# Changes to a minibinder against Regulator of ribonuclease activity B

A phenylalanine on a helix of the target, Regulator of ribonuclease activity B from Gammaproteobacteria, marked the site studied here. Its ring formed part of a hydrophobic patch bordered by mostly acidic residues.

Target sequence: MIDEELQQWFSHTEMLIAELLEDGTNDEVYHTIEHHFASSDFDLLEKAAIAAFKLGLEIEEPEEAELENGDKVFAFDIATEQMLDVNLIKKETQAMFELAKQCGVDYDGWGTYFEE

Starting minibinder, 64 residues: SIETMARFVAARLEGRMEREPDLEERRELVEQFRRDFFSEFPPNEASEAAAAEQLARLERYLRR

This is the structural model for those sequences.
């Protein structure tokens, strides 16, 4: 049984990989995949980051942003090294989405850099 | 990295301060950082180095 939110991220993953390949990224090398996590509650964000670190994942430093209404949002990325394979990245996306749900933070998608 | 985890703990404590702490409050912050960080990451050469780096940053930022 697949969560509808997760299914939307699977569709997004398919689309983004297709766009990267169409633009000519080198699909024969590993890409750094940055999964974005966010929360308005830094305590929850810290809990998520610690949990991910204890799983052996690579955590980047936290960042802060201010929304237009003055509220603060806190974020961090989990970086992985992965081939641009739809099934491998969907598997990662599912794991990251489920981690965010367990910790009460938002999963905000993933991005990567073009590789030559 | 363990340094990044120390940064998370320090950032949480920094974010709770609404005004410049006095000397006793600064000492309490140092003790709170050590309790919070080492409760999650047992002391060893790497975690102690990461903690020391963050405490040095906090002390410069908060003035002594």
């Amino acid at each position: 049984m697949i969560d509808e939110e997760l299914q939307q991220w699977f569709s997004h993953t398919e689309m983004l990989i297709a766009e990267l390949l169409e633009d000519g990224t080198n699909d024969e090398v590993y890409h750094t995949i940055e999964h974005h996590f966010a929360s308005s509650d830094f305590d929850l964000l810290e809990k998520a980051a610690i949990a991910a670190f204890k799983l052996g994942l690579e955590i980047e430093e936290p960042e802060e942003a201010e929304l237009e209404n003055g509220d603060k949002v806190f974020a961090f990325d989990i970086a992985t090294e992965q081939m641009l394979d739809v099934n491998l990245i969907k598997k990662e996306t599912q794991a990251m989405f489920e981690l965010a749900k367990q910790c009460g933070v938002d999963y905000d998608g993933w991005g990567t850099y073009f590789e030559e | 990295s363990i340094e990044t985890m120390a940064r998370f703990v320090a950032a949480r404590l920094e974010g709770r301060m609404e005004r410049e702490p006095d000397l006793e409050e600064r000492r309490e912050l140092v003790e709170q950082f050590r309790r919070d960080f080492f409760s999650e990451f047992p002391p060893n050469e790497a975690s102690e180095a990461a903690a020391a780096e963050q405490l040095a940053r906090l002390e410069r930022y908060l003035r002594r």

That ring, the target's Phe53, lay against Ile2 and Met5 of the binder's first helix and Phe41 of a binder loop. All structures and effects below were predicted, and none rests on a binding measurement. Each mutant was made from and compared with the running best, initially the starting design.

## 1. Met5→Pro

Met5, in the binder's first helix, rested against the target's Ala49, Ile50, Phe53 and Ile59. With proline there, the modelled interaction became much weaker. The mutant could not be placed reliably on the target. Losing methionine's long side chain may have removed packing that this version of the binder could not spare.

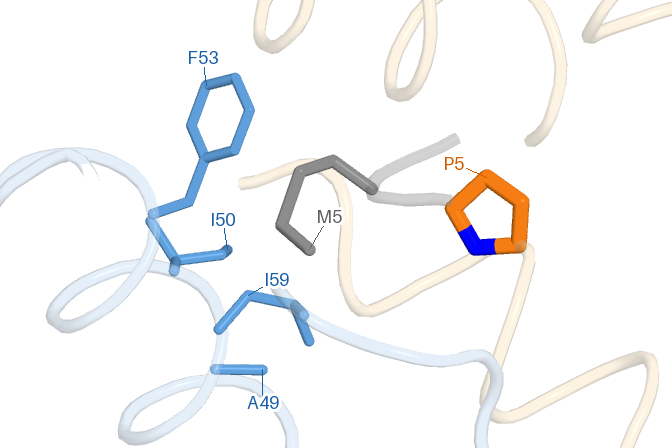
Met5→Pro laid onto the earlier pose, with the old side chain gray, the new one orange, and target Ala49, Ile50, Phe53 and Ile59 blue. Only one of the repeated predictions is pictured each time, with dashes for its possible hydrogen bonds; the text follows the consensus of the predictions, so the two can differ.

## 2. Glu40→Arg

Glu40, in the binder's second helix, touched the target's Ile50 and formed a salt bridge with its Lys54. Arginine weakened the modelled interaction sharply. No dependable binding position emerged, plausibly because the charge reversal turned attraction to Lys54 into repulsion.

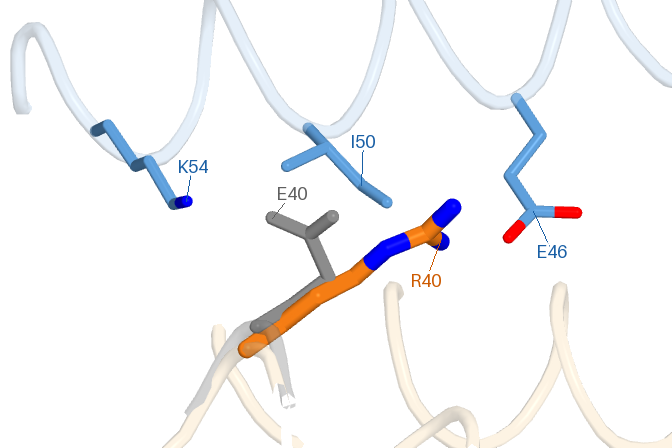
Glu40→Arg overlaid on the earlier pose, with target Glu46, Ile50 and Lys54.

## 3. Thr4→His

The binder's Thr4, early in the first helix, lay against Ile59 and Glu61 in a target loop. The modelled interaction got weaker with histidine. The mutant's placement was uncertain, and a bulky ring may fit beside this loop less easily than compact threonine.

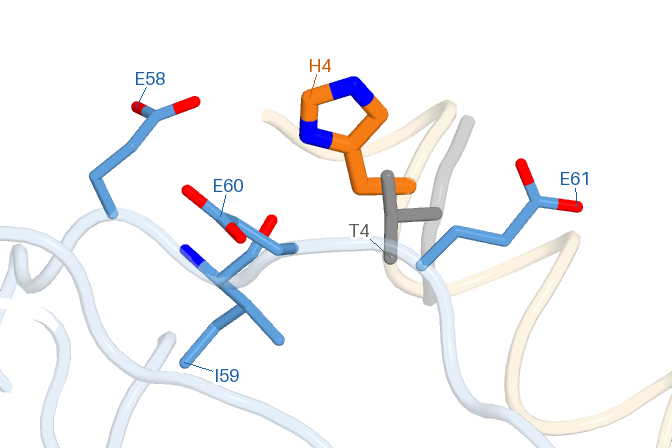
Thr4→His beside target Glu58, Ile59, Glu60 and Glu61.

## 4. Phe41→Val

From its binder loop, Phe41 contacted the target's Ile50 and Phe53. Changing it to valine left a far weaker modelled interaction. The prediction gave no trustworthy arrangement of the chains. Valine is hydrophobic too, but was probably too short to cover the same surface as the ring.

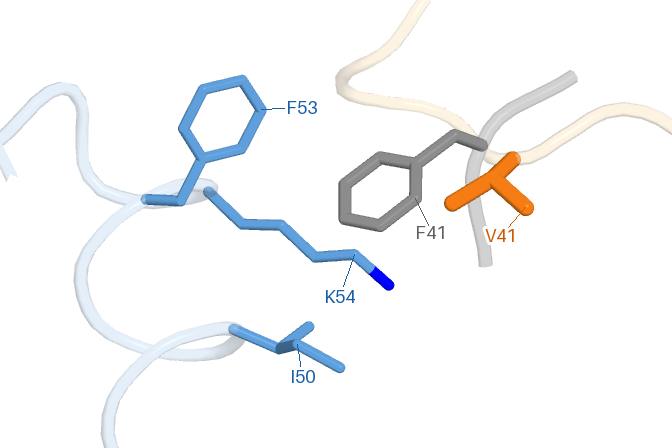
Phe41→Val laid onto the earlier pose, with target Ile50, Phe53 and Lys54.

## 5. Phe8→Tyr

Phe8, in the binder's first helix, sat among the target's Phe42, Glu46, Ala49, Ile59, Pro62 and Phe76. Tyrosine made the modelled interaction much weaker. Its contacts could not be assigned with confidence. Tyrosine adds only a hydroxyl, so this largely nonpolar pocket may have lacked either room or a hydrogen-bond partner for it.

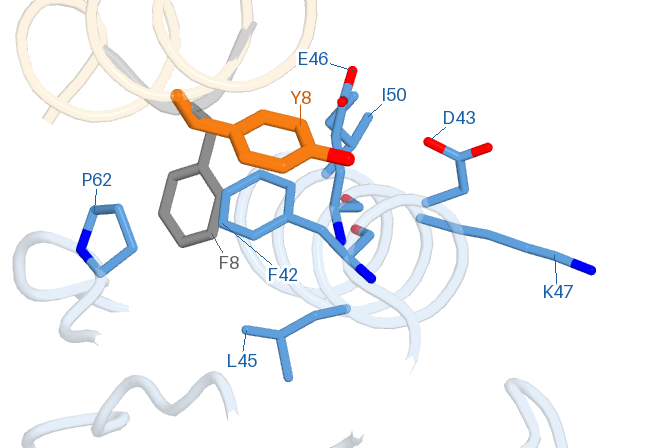
Phe8→Tyr overlaid on the earlier pose, among target residues including Phe42, Leu45, Glu46 and Pro62.

## 6. Met5→Leu

Leucine replaced the binder's Met5, which touched the target's Ala49, Ile50, Phe53 and Ile59. The modelled interaction weakened greatly, and the binder's position was left unresolved. Together with the proline mutant, this suggested that the starting design relied on methionine's reach or flexibility, beyond its hydrophobic character.

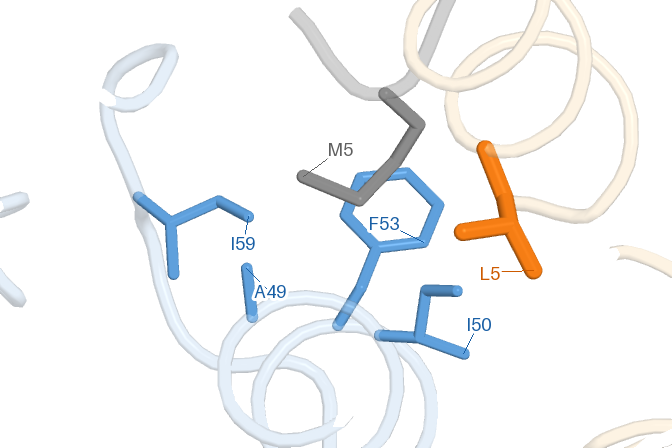
Met5→Leu with target Ala49, Ile50, Phe53 and Ile59.

## 7. Ala11→Met

Ala11, about a helical turn beyond the binder's Phe8, touched the target's Phe42. Methionine strengthened the modelled interaction, and this mutant became the running best.

Met11 kept the Phe42 contact and also reached the target's Pro62, so the longer side chain probably helped by covering more nonpolar surface. Elsewhere, the binder's Thr4 gained a hydrogen bond to the backbone of target Ile59 and a contact with Glu60. Binder Arg7 met target Pro62, while binder Arg12 lost touch with target Asp43.

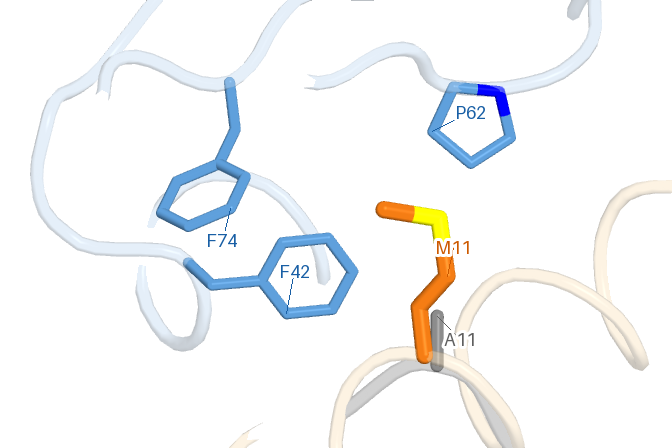
Ala11→Met with target Phe42, Pro62 and Phe74.

## 8. Ser39→Ala

Ser39, in the binder's second helix, had no consistent contact with the target. With alanine the modelled interaction stayed about the same, and the change was not kept. Ala39 did not engage the target either, which probably explains why losing the hydroxyl mattered little.

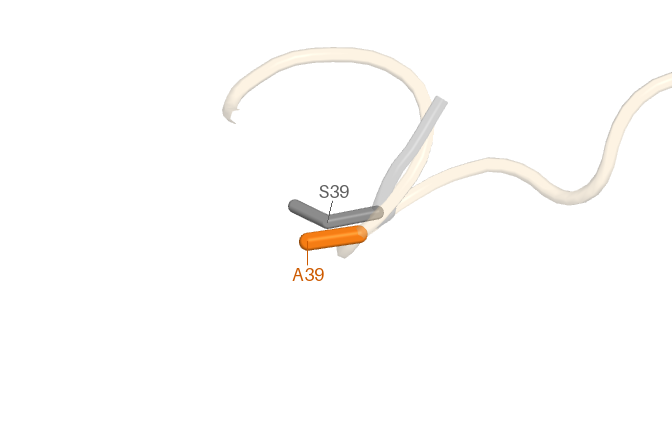
Ser39→Ala, with no target residue near enough to draw.

## 9. Thr4→Arg

In the running best, Thr4 lay against the target's Ile59 and Glu60 and hydrogen-bonded to the Ile59 backbone. A much weaker modelled interaction followed the change to arginine. No reliable binding geometry was found, although a positive charge might seem suited to this acidic loop. As with histidine, a large side chain may have spoiled the close approach that threonine allowed.

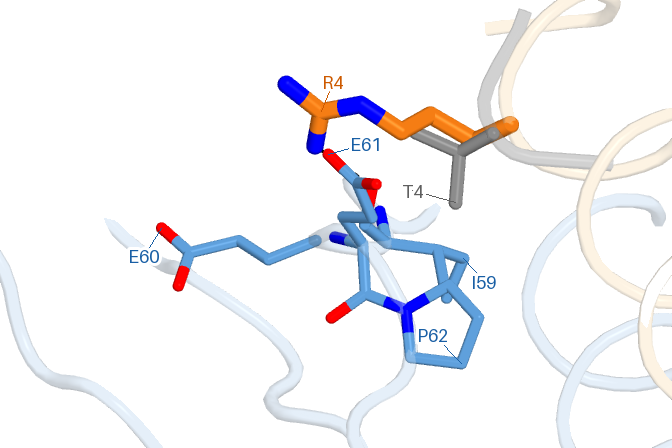
Thr4→Arg beside target Ile59, Glu60, Glu61 and Pro62.

## 10. Ile2→Thr

Ile2, at the start of the binder's first helix, leaned on the target's Phe53. Threonine weakened the modelled interaction. Thr2 made no lasting target contact, and the hydrogen bond from binder Thr4 to target Ile59 disappeared. The smaller, more polar side chain probably held this end of the helix less firmly against the ring.

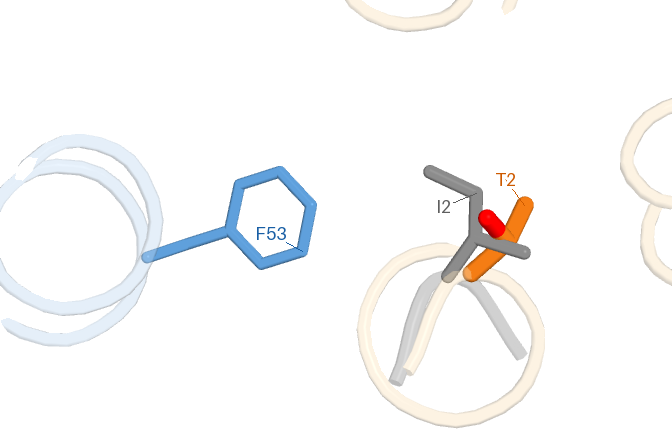
Ile2→Thr with target Phe53.

## 11. Ser1→Phe

The binder's N-terminal Ser1 only grazed the target's Phe53 and Ile59. When it became phenylalanine, the modelled interaction got far weaker. The chains had no well-defined arrangement. Despite the hydrophobic neighbours, a large ring may have crowded the packing already in place.

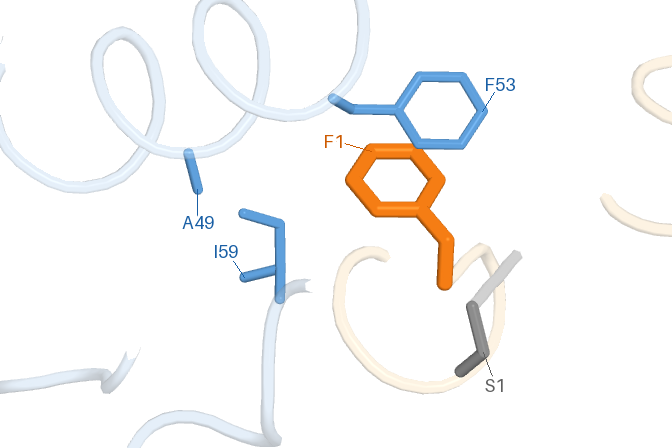
Ser1→Phe with target Ala49, Phe53 and Ile59.

## 12. Arg35→Glu

Arg35, in the binder's second helix, made no persistent target contact. Glutamate left the modelled interaction essentially unchanged and was not carried forward. Glu35 also stayed clear of the interface, so this charge reversal presumably had no pairing with the target to disturb.

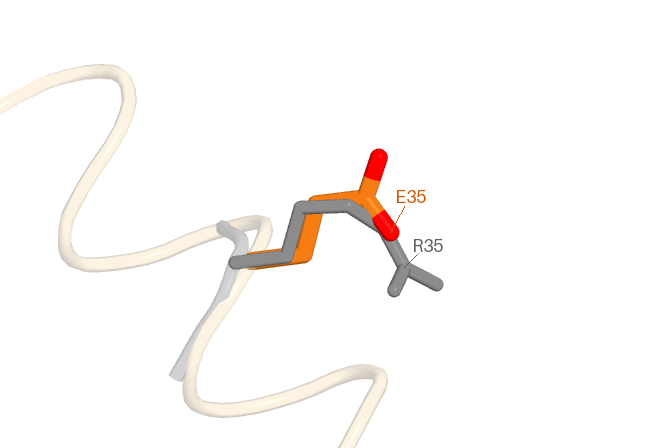
Arg35→Glu, with no target residue close enough to show.

## 13. Leu13→Met

Leu13 lay in the binder's first helix without regularly touching the target. The modelled interaction grew stronger with methionine, and the change joined Met11 in the running best.

Met13 had no regular target contact either. Binder Thr4 lost its hydrogen bond to target Ile59, and binder Phe8 lost a contact with target Leu45. The contacts did not explain the gain.

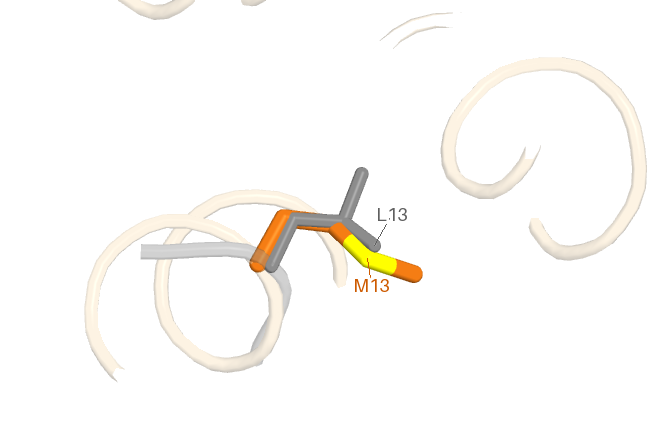
Leu13→Met, with no target residue within drawing distance.

## 14. Met5→Pro

Proline replaced Met5 in a binder now carrying Met11 and Met13. The old side chain still touched the target's Ala49, Ile50, Phe53 and Ile59. The modelled interaction became much stronger, making this mutant the running best.

Pro5 retained only the contacts with Phe53 and Ile59. Binder Arg7 shifted from target Pro62 to Glu61, binder Phe8 regained target Leu45, and binder Glu40 added a backbone hydrogen bond to target Lys54.

The same change had been very costly in the starting design. Proline is often tolerated in a helix's first turn, and with Met11 supplying packing elsewhere, its compact ring may have let the helix settle differently. No mutant separated the roles of Met11 and Met13 in this reversal.

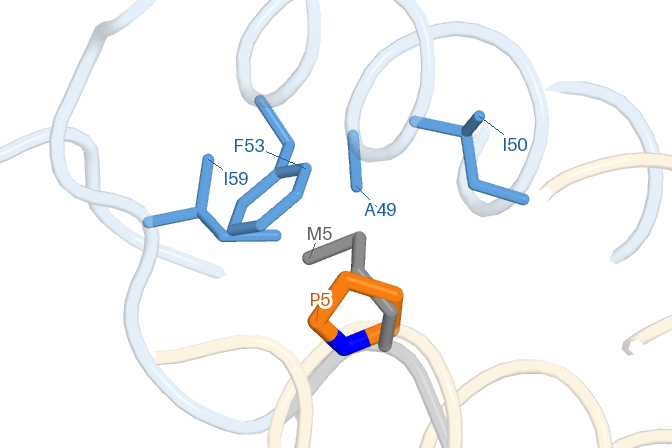
Met5→Pro with target Ala49, Ile50, Phe53 and Ile59.

## 15. Phe41→Leu

The binder's Phe41 now lay against the target's Ile50, Phe53 and Lys54. Leucine greatly weakened the modelled interaction, leaving the binder's placement in doubt. Since valine had fared similarly, this surface seemed to need a broad aromatic ring more than a branched aliphatic side chain.

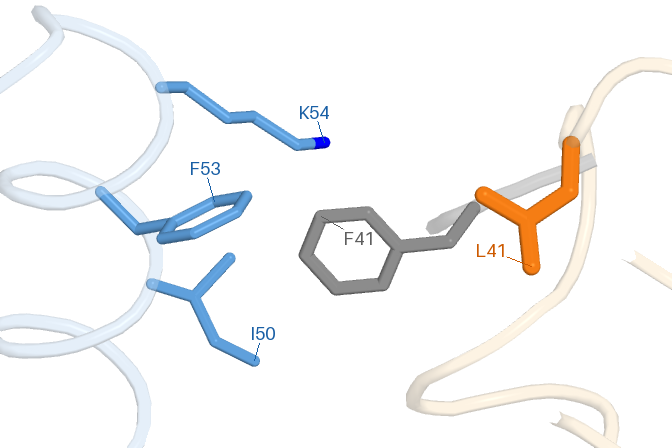
Phe41→Leu laid onto the earlier pose, with target Ile50, Phe53 and Lys54.

## 16. Val9→Met

Val9, in the binder's first helix, made only glancing contact with the target's Glu46 and Ile50. The modelled interaction was much weaker with methionine. Met9 packed against both residues, but binder Phe41 lost target Ile50 and binder Met11 lost a contact with target Phe74. The longer side chain may have gained its contacts by displacing more useful ones.

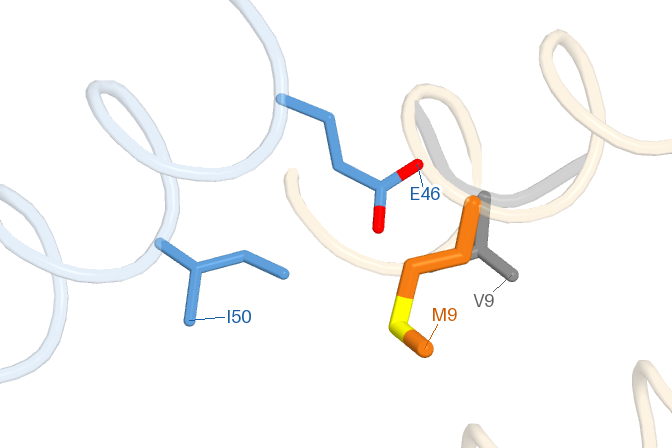
Val9→Met with target Glu46 and Ile50.

## The final design and what the predictions favored

The best design overall was mutant 14, which combined Met5→Pro, Ala11→Met and Leu13→Met. Its modelled interaction was much stronger than that of the starting design, and its interface was predicted with confidence.

Final sequence: SIETPARFVAMRMEGRMEREPDLEERRELVEQFRRDFFSEFPPNEASEAAAAEQLARLERYLRR

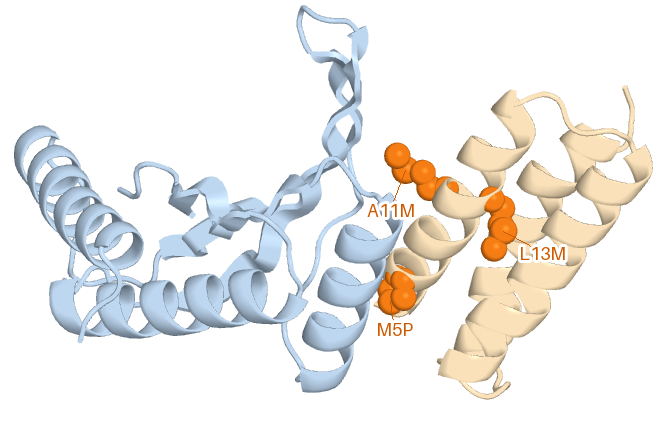
The whole final complex, with the target pale blue, the binder pale orange and the side chains that differ from the start as orange spheres.

The predictions favored a binder with phenylalanine at position 8, in the pocket lined by the target's Phe42, Ile59 and Phe76, and another at 41, against the target's Ile50 and Phe53. Around these, they favored hydrophobic isoleucine at binder position 2, compact threonine at 4 and a long nonpolar methionine at 11. Methionine at 13 helped for no evident reason, and proline at 5 was favored only once both new methionines were present.

At the rim, the predictions favored an acidic residue at binder position 40, facing the target's Lys54. The binder's Arg12 and Arg16 formed salt bridges with the target's Glu46 and Asp43, respectively, though no mutant tested their importance.

The predictions argued against bulky side chains at binder positions 1, 4 and 9, a small polar one at 2, an added hydroxyl at 8, a positive charge at 40 and a smaller aliphatic residue at 41.